The target was an ACT domain-containing protein from Bacteroidota.

Target sequence: MSSEGNRIVSAKWTTHKILSFLTRIRIMGIDKIGMFNEISNLISKELSINMRTINIEVHDGIFEGILDLYVHNTKDLNNLIMNLIKIKGIDSVRRIETIEG

Starting antibody Fv, numbered sequentially along each chain: VH: EVKLQQSGAELVKPGASVKLSCTASGFSSSDHFMHWVKQRPGQGLEWIGRIFTLVGFTKYDPKFQGKATITVDMYSNIAYLRLTSLTSEDTAVYYCGRNDGVGTLSLWGAGTTVTVSS VL: DIELTQSPSSVPVTLGESVSISCRSSTSLLGSRANGEFYWFLQRPGQSPQLLIYYGSRRASGVSDRFSGSGSGTDFTLRISRVEAGDFGVYYCLQREDELDTFGSGTKLEIK

Modelled complex:
């Protein structure tokens, strides 16, 4: 008898834990009408990435977003960054380190 | 701080190829655009193209399509410019540069001189 | 395609004077992010270029407030107040459109 075999019935939703890592990215560039909608649609609808927090500032037509996201691996993060940088007007998409105070 | 270190001067014959390098230190090059810029003796600046170093996404000025190829080694933080079918028109100083945050070309290398001599 | 014409092509300047350098684009950016697509650089003799102004009017880190950029549409201006010895060299504008960067023809600032 294999120990810890397929015990899927009662734990199905709780044992299929998808390992997610909290990642912070900063997006900067030139704001335009619909910029926020393009970013949020890409992340949530097209890529189905779970967002924890969104902080958006616009000053003199310059867009800055700080996003906390749950990603499964670096491949998914790189794919997100590639799709974001292709949005016209975005000049920088950078992973930034979480700093504890 | 980030510094860009460029490879040494090249003296090459017409028809040959050359590969120039630009090494970034201080930060990973995987999350930036690296640019290449040409300047012929006594002339102005000409933008060649750029690469987003994380995924190798490139864009070239049409004048350099087929002449220049920009690549990057993500593990070593080295960007490359390959020039083919060299002629006297390719004699120039070649600069690498990158953005730091928003905008473009906020940091520049010292340049690499390529001389094409028959 | 896009041409950036700078004027004047050269200008002799006495230390302490103020000067303006113009850059005109062959392509209008009306109704777009015109100021955010425009940059100014200084190349001092024997040196690599240095970014002065990005996004039309923002000064790069470490750049003196004697430098200011302005303009919109097809016409952009770099103003240099109280010219100092370190300001001499060639000034280039740059415009980004459709992810392509184009340098202007250059303006040489030289001592009178």
């Amino acid at each position: 008898m294999s120990s810890e075999g397929n015990r899927i019935v009662s734990a199905k939703w709780t044992t299929h834990k998808i390992l997610s890592f909290l990642t912070r990215i900063r997006i900067m560039g030139i704001d335009k009408i619909g910029m926020f909608n393009e970013i949020s649609n890409l992340i949530s609808k097209e890529l189905s990435i779970n967002m924890r927090t969104i902080n958006i500032e616009v000053h003199d037509g310059i867009f800055e977003g700080i996003l906390d996201l749950y990603v499964h691996n670096t491949k998914d993060l790189n794919n997100l960054i590639m799709n974001l940088i292709k949005i016209k007007g975005i000049d920088s998409v950078r992973r930034i380190e979480t700093i504890e105070g | 701080e980030v510094k860009l270190q460029q490879s040494g001067a090249e003296l090459v014959k017409p028809g040959a190829s050359v590969k120039l390098s630009c090494t970034a230190s201080g930060f990973s090059s995987s999350d930036h655009f690296m640019h290449w810029v040409k300047q012929r003796p006594g002339q102005g600046l000409e933008w060649i193209g750029r690469i987003f170093t994380l995924v190798g996404f490139t864009k070239y000025d049409p004048k350099f399509q087929g002449k220049a190829t920009i690549t990057v080694d993500m593990y070593s933080n080295i960007a490359y410019l390959r020039l083919t079918s060299l002629t006297s028109e390719d004699t120039a100083v070649y600069y690498c540069g990158r953005n730091d945050g928003v905008g473009t070309l906020s940091l520049w290398g010292a340049g690499t001189t390529v001389t094409v001599s028959s | 395609d896009i041409e950036l014409t700078q004027s004047p092509s050269s200008v002799p300047v006495t230390l302490g004077e103020s000067v303006s350098i113009s850059c005109r684009s062959s392509t209008s950016l009306l109704g777009s992010r015109a100021n955010g697509e425009f940059y100014w650089f200084l190349q001092r003799p024997g040196q690599s270029p240095q970014l002065l102004i990005y996004y039309g009017s923002r000064r790069a880190s470490g750049v003196s407030d004697r430098f200011s950029g302005s303009g919109s549409g097809t016409d952009f201006t770099l103003r240099i107040s109280r010219v100092e010895a370190g300001d001499f060299g060639v000034y280039y504008c740059l415009q980004r459109e459709d992810e392509l960067d184009t340098f202007g023809s250059g303006t040489k600032l030289e001592i009178k």

All structures and binding outcomes described here were predicted by computation rather than measured.

## Design 1: VH H32D + F33M

The starting Fv served as the baseline for VH H32D + F33M. In CDR-H1, H32 had no stable target contact, while F33 rested against target I85. Introducing the pair lowered the predicted affinity, and it was discarded. No reliable pose emerged, so neither the added charge nor the lost ring could be singled out.

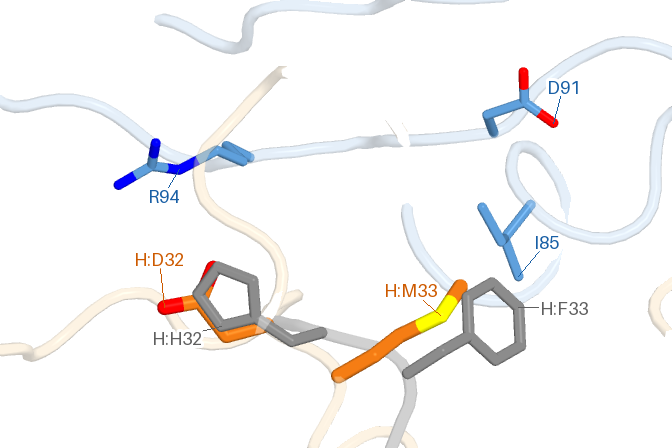
VH H32D + F33M near target I85, D91 and R94, with old side chains in gray, new ones in orange and target residues in blue. Throughout, dashed lines are the polar contacts of just the one model drawn; the text goes by what most predictions agree on, which may be fewer bonds.

## Design 2: VL Y55R + E99K

VL Y55R + E99K altered CDR-L2 and CDR-L3. Y55 had packed against target I30, I62 and D91 and hydrogen-bonded to D91, whereas E99 only grazed target K86 and K88. Afterward, the predicted affinity was lower, and the baseline stood. The binding mode was uncertain, but arginine may have been a poor match for the two isoleucines, and lysine for a positively charged patch.

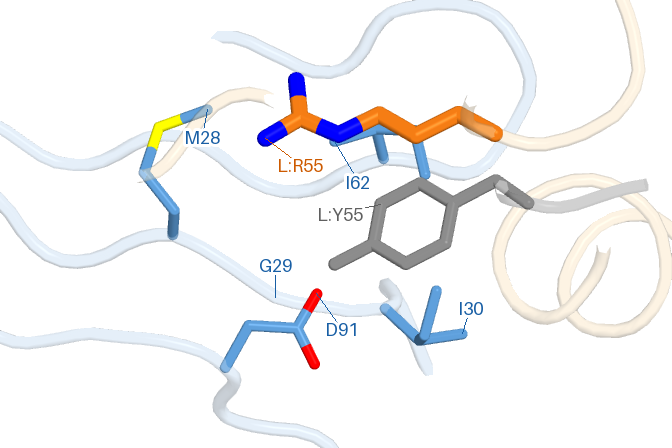
VL Y55R with target M28, G29, I30, I62 and D91.

## Design 3: VH L54V + VL R33K

VH L54V + VL R33K shortened two side chains. L54, in CDR-H2, had lain against target N78 and I81, and R33, in CDR-L1, against target I30. The modelled interaction was weaker than the baseline's, and the pair was dropped. Either residue may have lost necessary reach, although no dependable pose was available to show this.

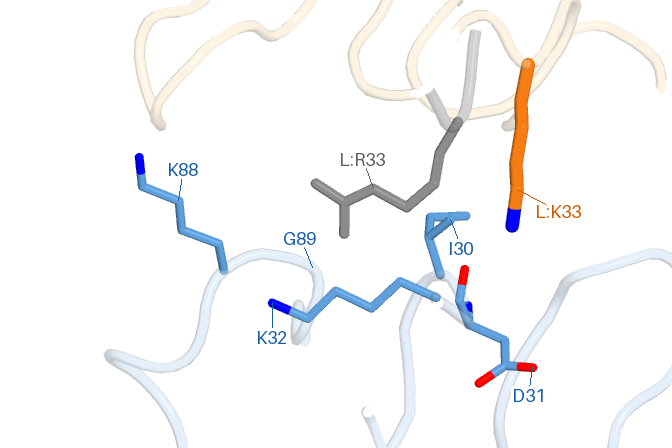
VL R33K, overlaid on the earlier pose, with target I30, D31, K32, K88 and G89.

## Design 4: VL E37R

VL E37R reversed the charge of a CDR-L1 residue that had no lasting target contact. The variant was predicted to perform better and became the baseline. In a shifted pose, R37 formed a salt bridge with target D91, hydrogen-bonded to the target G89 backbone and packed against target I30. Elsewhere, VL R58 gained a salt bridge to target E64, while VH N99 lost its hydrogen bond to the target D91 backbone. The benefit probably came from placing a long, positive side chain beside an acidic target residue.

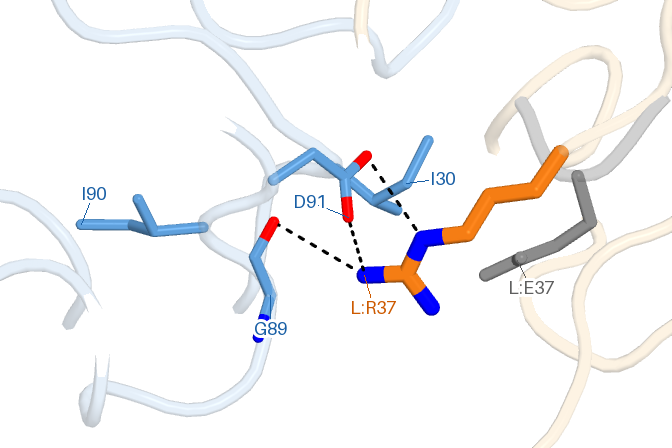
VL E37R with target I30, G89, I90 and D91, the old binder overlaid on the new pose.

## Design 5: VH D31F + VL R96N

VH D31F + VL R96N removed two charges. In the current baseline, VH D31 only brushed target V93 and R94, and R96, in CDR-L3, only brushed target D91. The modelled complex formed far less readily, and the pair was rejected. No trustworthy pose was obtained, and such marginal contacts did not explain so large a loss.

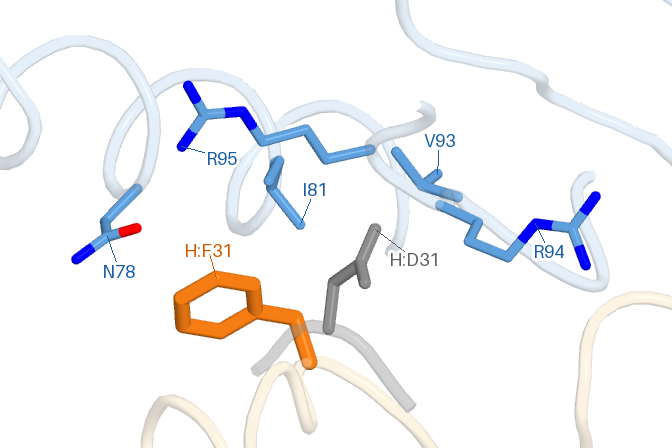
VH D31F with target N78, I81, V93, R94 and R95.

## Design 6: VH N99H + VL Y55R

VH N99H + VL Y55R paired a peripheral position with a central one. N99, in CDR-H3, skimmed target D91 and S92, while Y55 covered target M28, G29, I30 and I62 and hydrogen-bonded to D91. This form performed worse in the prediction and was set aside. The pose moved, leaving H99 marginal and R55 packed against target I62 alone. Loss of the broad tyrosine contact was the likelier cause, though it was not isolated.

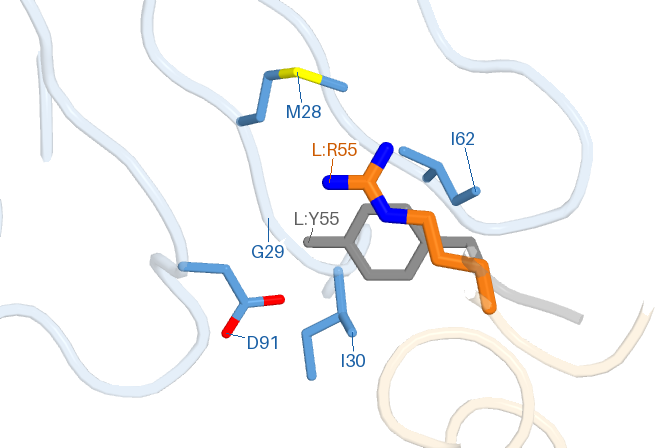
VL Y55R beside target M28, G29, I30, I62 and D91.

## Design 7: VH D31Y + VL G31E

VH D31Y + VL G31E changed the first CDR of each chain. VH D31 had scarcely reached target V93 and R94, and VL G31 had no persistent contact. Introducing both raised the predicted affinity, and they were carried forward. VH Y31 packed against target L77, N78, I81 and R95 and hydrogen-bonded to N78, while VL E31 remained unengaged. A ring bridging helix and strand was a plausible source of the gain, but the pairing prevented firm attribution. Design 5 had also placed a ring here, though without a hydroxyl and alongside VL R96N.

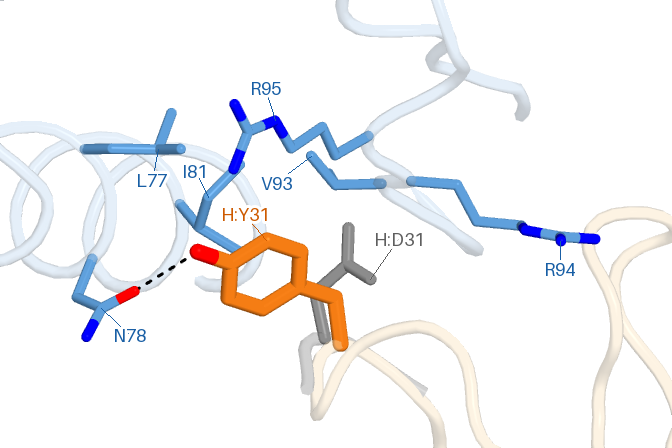
VH D31Y with target L77, N78, I81, V93, R94 and R95.

## Design 8: VL R37W

VL R37W replaced the arginine that packed against target I30 and G89, hydrogen-bonded to the G89 backbone and paired with target D91. After the substitution, the predicted affinity was much lower, and R37 was retained. No convincing pose was found. Because tryptophan is uncharged, the missing salt bridge probably contributed.

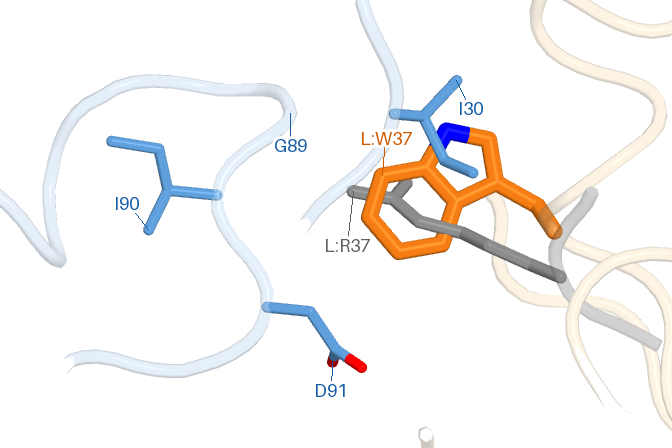
VL R37W with target I30, G89, I90 and D91.

## Design 9: VH Y31D + VL Y55K

VH Y31D + VL Y55K exchanged two tyrosines for charged residues. VH Y31 had contacted target L77, N78, I81 and R95, and VL Y55 had contacted target M28, I30, I62 and D91, each with a hydrogen bond. The modelled interaction was far weaker, leaving the baseline unchanged. The pose was unresolved, but removing aromatic packing from both chains offered a likely explanation.

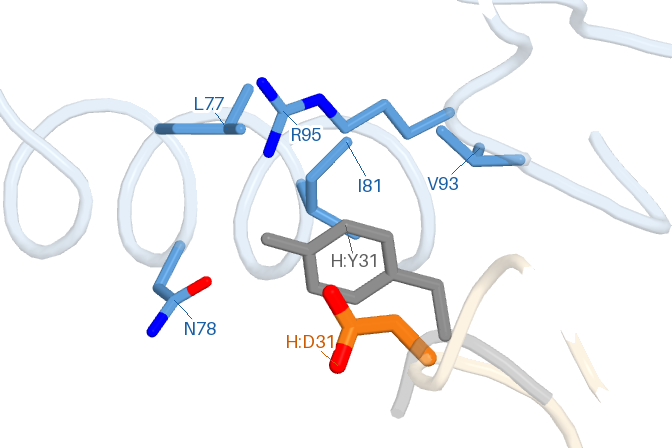
VH Y31D, overlaid on the earlier pose, with target L77, N78, I81, V93 and R95.

## Design 10: VL R58H + R96N

VL R58H + R96N replaced two arginines. R58, in CDR-L2, lay against target I62 and formed a salt bridge with target E64, while R96 now formed one with target D91. The variant was predicted to perform worse than the baseline and was not kept. H58 packed against target D60 and I62 and hydrogen-bonded to the D60 backbone, but N96 held no contact. These gains apparently did not offset the loss of both salt bridges.

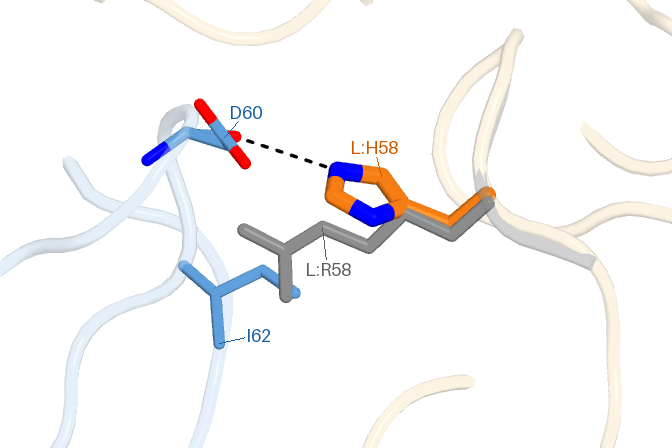
VL R58H with target D60 and I62, the old binder overlaid on the new pose.

## Design 11: VH L54F

VH L54F enlarged the leucine that sat against target N78 and I81. The modelled complex formed less readily, so leucine stayed. F54 made no stable target contact, and nearby VH F57 lost its packing against target M82. Hydrophobicity alone seemed insufficient here, perhaps because a rigid ring fitted the helix surface less well than leucine.

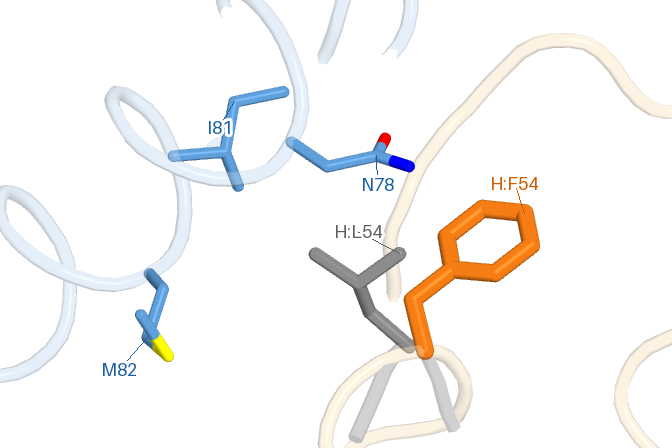
VH L54F with target N78, I81 and M82.

## Design 12: VH L54H + VL R96Q

VH L54H + VL R96Q placed polar residues where L54 had packed against target N78 and I81 and R96 had paired with target D91. This form performed far worse in the prediction and was abandoned. H54 hydrogen-bonded to target N78 but no longer reached I81, and Q96 had no steady partner. VL Y55 also lost some packing. The new hydrogen bond was presumably poor compensation for a hydrophobic contact and a salt bridge.

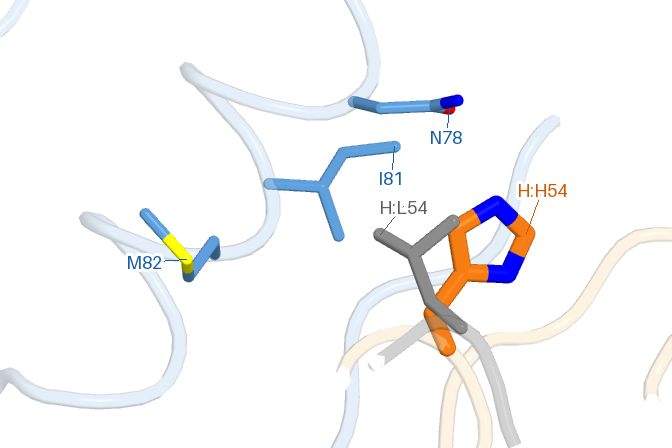
VH L54H with target N78, I81 and M82.

## Design 13: VH G103K + VL R58H

In VH G103K + VL R58H, the CDR-H3 glycine had only skirted target D91 and S92, while R58 had engaged target I62 and E64. Introducing the pair greatly raised the predicted affinity, establishing a new baseline. The pose shifted, and H58 again packed against target D60 and I62 and hydrogen-bonded to the D60 backbone. VH Y31 gained packing against target R94, and VH V102 against target M28, but K103 had no stable contact.

H58 had made the same contacts in design 10, so they did not explain the gain by themselves. Retaining VL R96 may have mattered, or K103 may have acted indirectly through loop shape or charge.

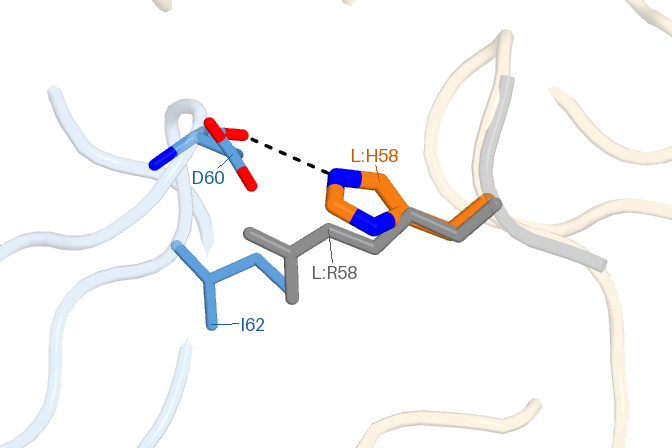
VL R58H beside target D60 and I62, with the old binder superimposed on the new pose.

## Design 14: VH L54R

VH L54R put a positive charge at the position facing target N78 and I81. The predicted affinity was then much lower, and the substitution was discarded. No reliable pose remained. Together with the valine, phenylalanine and histidine variants, this suggested that the site required both the shape and the nonpolar character of leucine.

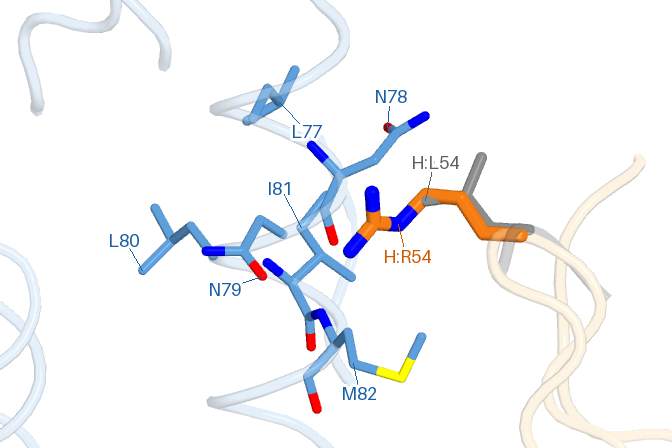
VH L54R, overlaid on the earlier pose, with target L77, N78, N79, L80, I81 and M82.

## Design 15: VH F57V + VL R37W

VH F57V + VL R37W altered F57, which rested on target I85 and K86, and R37, which touched target I30 and G89 and paired with D91. The modelled interaction was weaker, and the baseline was retained. V57 packed against target M82 instead. W37 was accommodated this time, contacting target I30, K88 and G89 and hydrogen-bonding to D91. As in design 8, the missing charge may have been costly, although the smaller VH residue could have contributed.

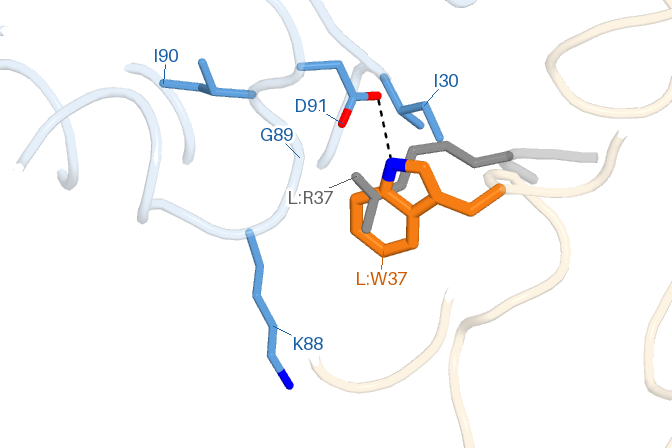
VL R37W with target I30, K88, G89, I90 and D91.

## Design 16: VL S32A + Y55E

VL S32A + Y55E changed two residues touching target I30. Y55 also packed against target G29 and I62 and hydrogen-bonded to D91 and the I30 backbone. The variant was predicted to perform far worse and was rejected. Its pose was uncertain, but glutamate would have removed the ring and brought a like charge toward target D91. The contribution of S32A could not be separated.

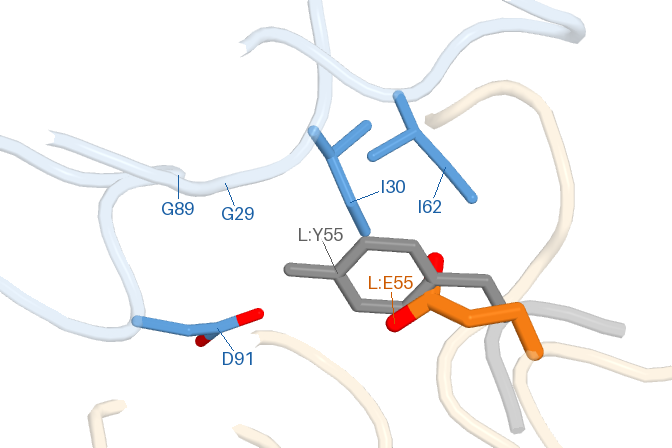
VL Y55E with target G29, I30, I62, G89 and D91.

## Design 17: VH F57Y + D100N

VH F57Y + D100N added a hydroxyl to the ring lying on target I85 and K86 and neutralized a CDR-H3 residue that by now had no stable contact. The modelled complex formed about as readily, and the baseline was left unchanged. Y57 preserved both contacts and N100 made none, suggesting that the ring sufficed and the charge was dispensable.

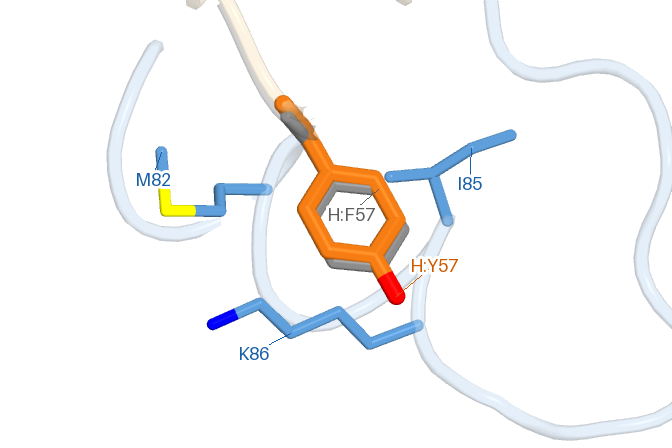
VH F57Y with target M82, I85 and K86.

## Design 18: VH F33I

VH F33I replaced the ring packed against target I85 with a branched aliphatic side chain. This form was predicted to perform on a par with the baseline and was not adopted. I33 only grazed target I85 and D91, implying that close packing from this position was not essential, perhaps because VH F52 and F57 also covered I85.

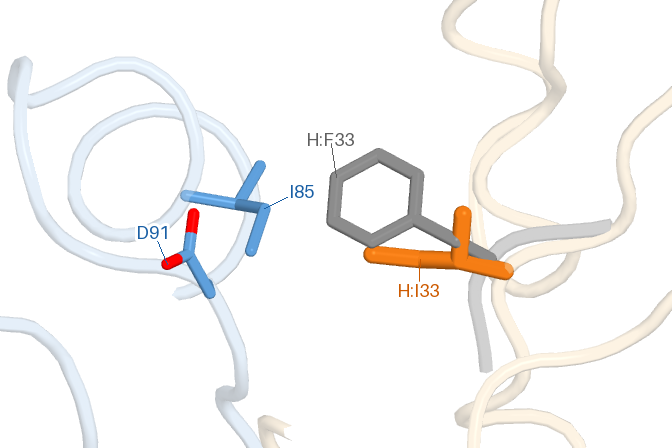
VH F33I with target I85 and D91.

## The resulting interface

Design 13 was the best overall, combining VH D31Y + G103K with VL G31E + E37R + R58H. It had a confidently modelled interface and was predicted to bind far better than the starting Fv.

Its sequence was: VH: EVKLQQSGAELVKPGASVKLSCTASGFSSSYHFMHWVKQRPGQGLEWIGRIFTLVGFTKYDPKFQGKATITVDMYSNIAYLRLTSLTSEDTAVYYCGRNDGVKTLSLWGAGTTVTVSS VL: DIELTQSPSSVPVTLGESVSISCRSSTSLLESRANGRFYWFLQRPGQSPQLLIYYGSHRASGVSDRFSGSGSGTDFTLRISRVEAGDFGVYYCLQREDELDTFGSGTKLEIK

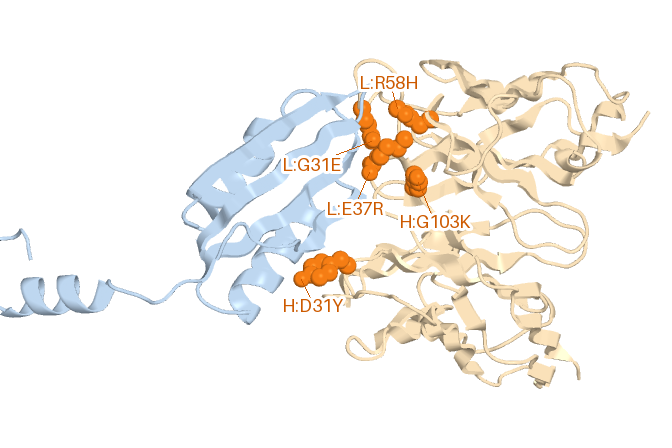
The whole final complex, with the target in pale blue, the binder in pale orange and side chains differing from the start as orange spheres.

Against the target helix bearing N78, I81, M82 and I85, the predictions favored a nonpolar surface built from VH F52, L54, V55 and F57, with VH Y31 extending toward target R94 and R95. Leucine was preferred at VH 54, whereas VH 57 tolerated tyrosine and VH 33 isoleucine.

Around target D91, they favored arginines at VL 37 and 96, together with a tyrosine at VL 55 that could hydrogen-bond while covering target I30 and I62. VL H58 fitted beside target D60 and I62, although its benefit appeared only alongside VH K103.

The predictions argued against aromatic or charged residues at VH 54 and tryptophan at VL 37. Charged residues at VL 55 and neutral ones at VL 96 were also consistently disfavored, though these were only ever tested in pairs.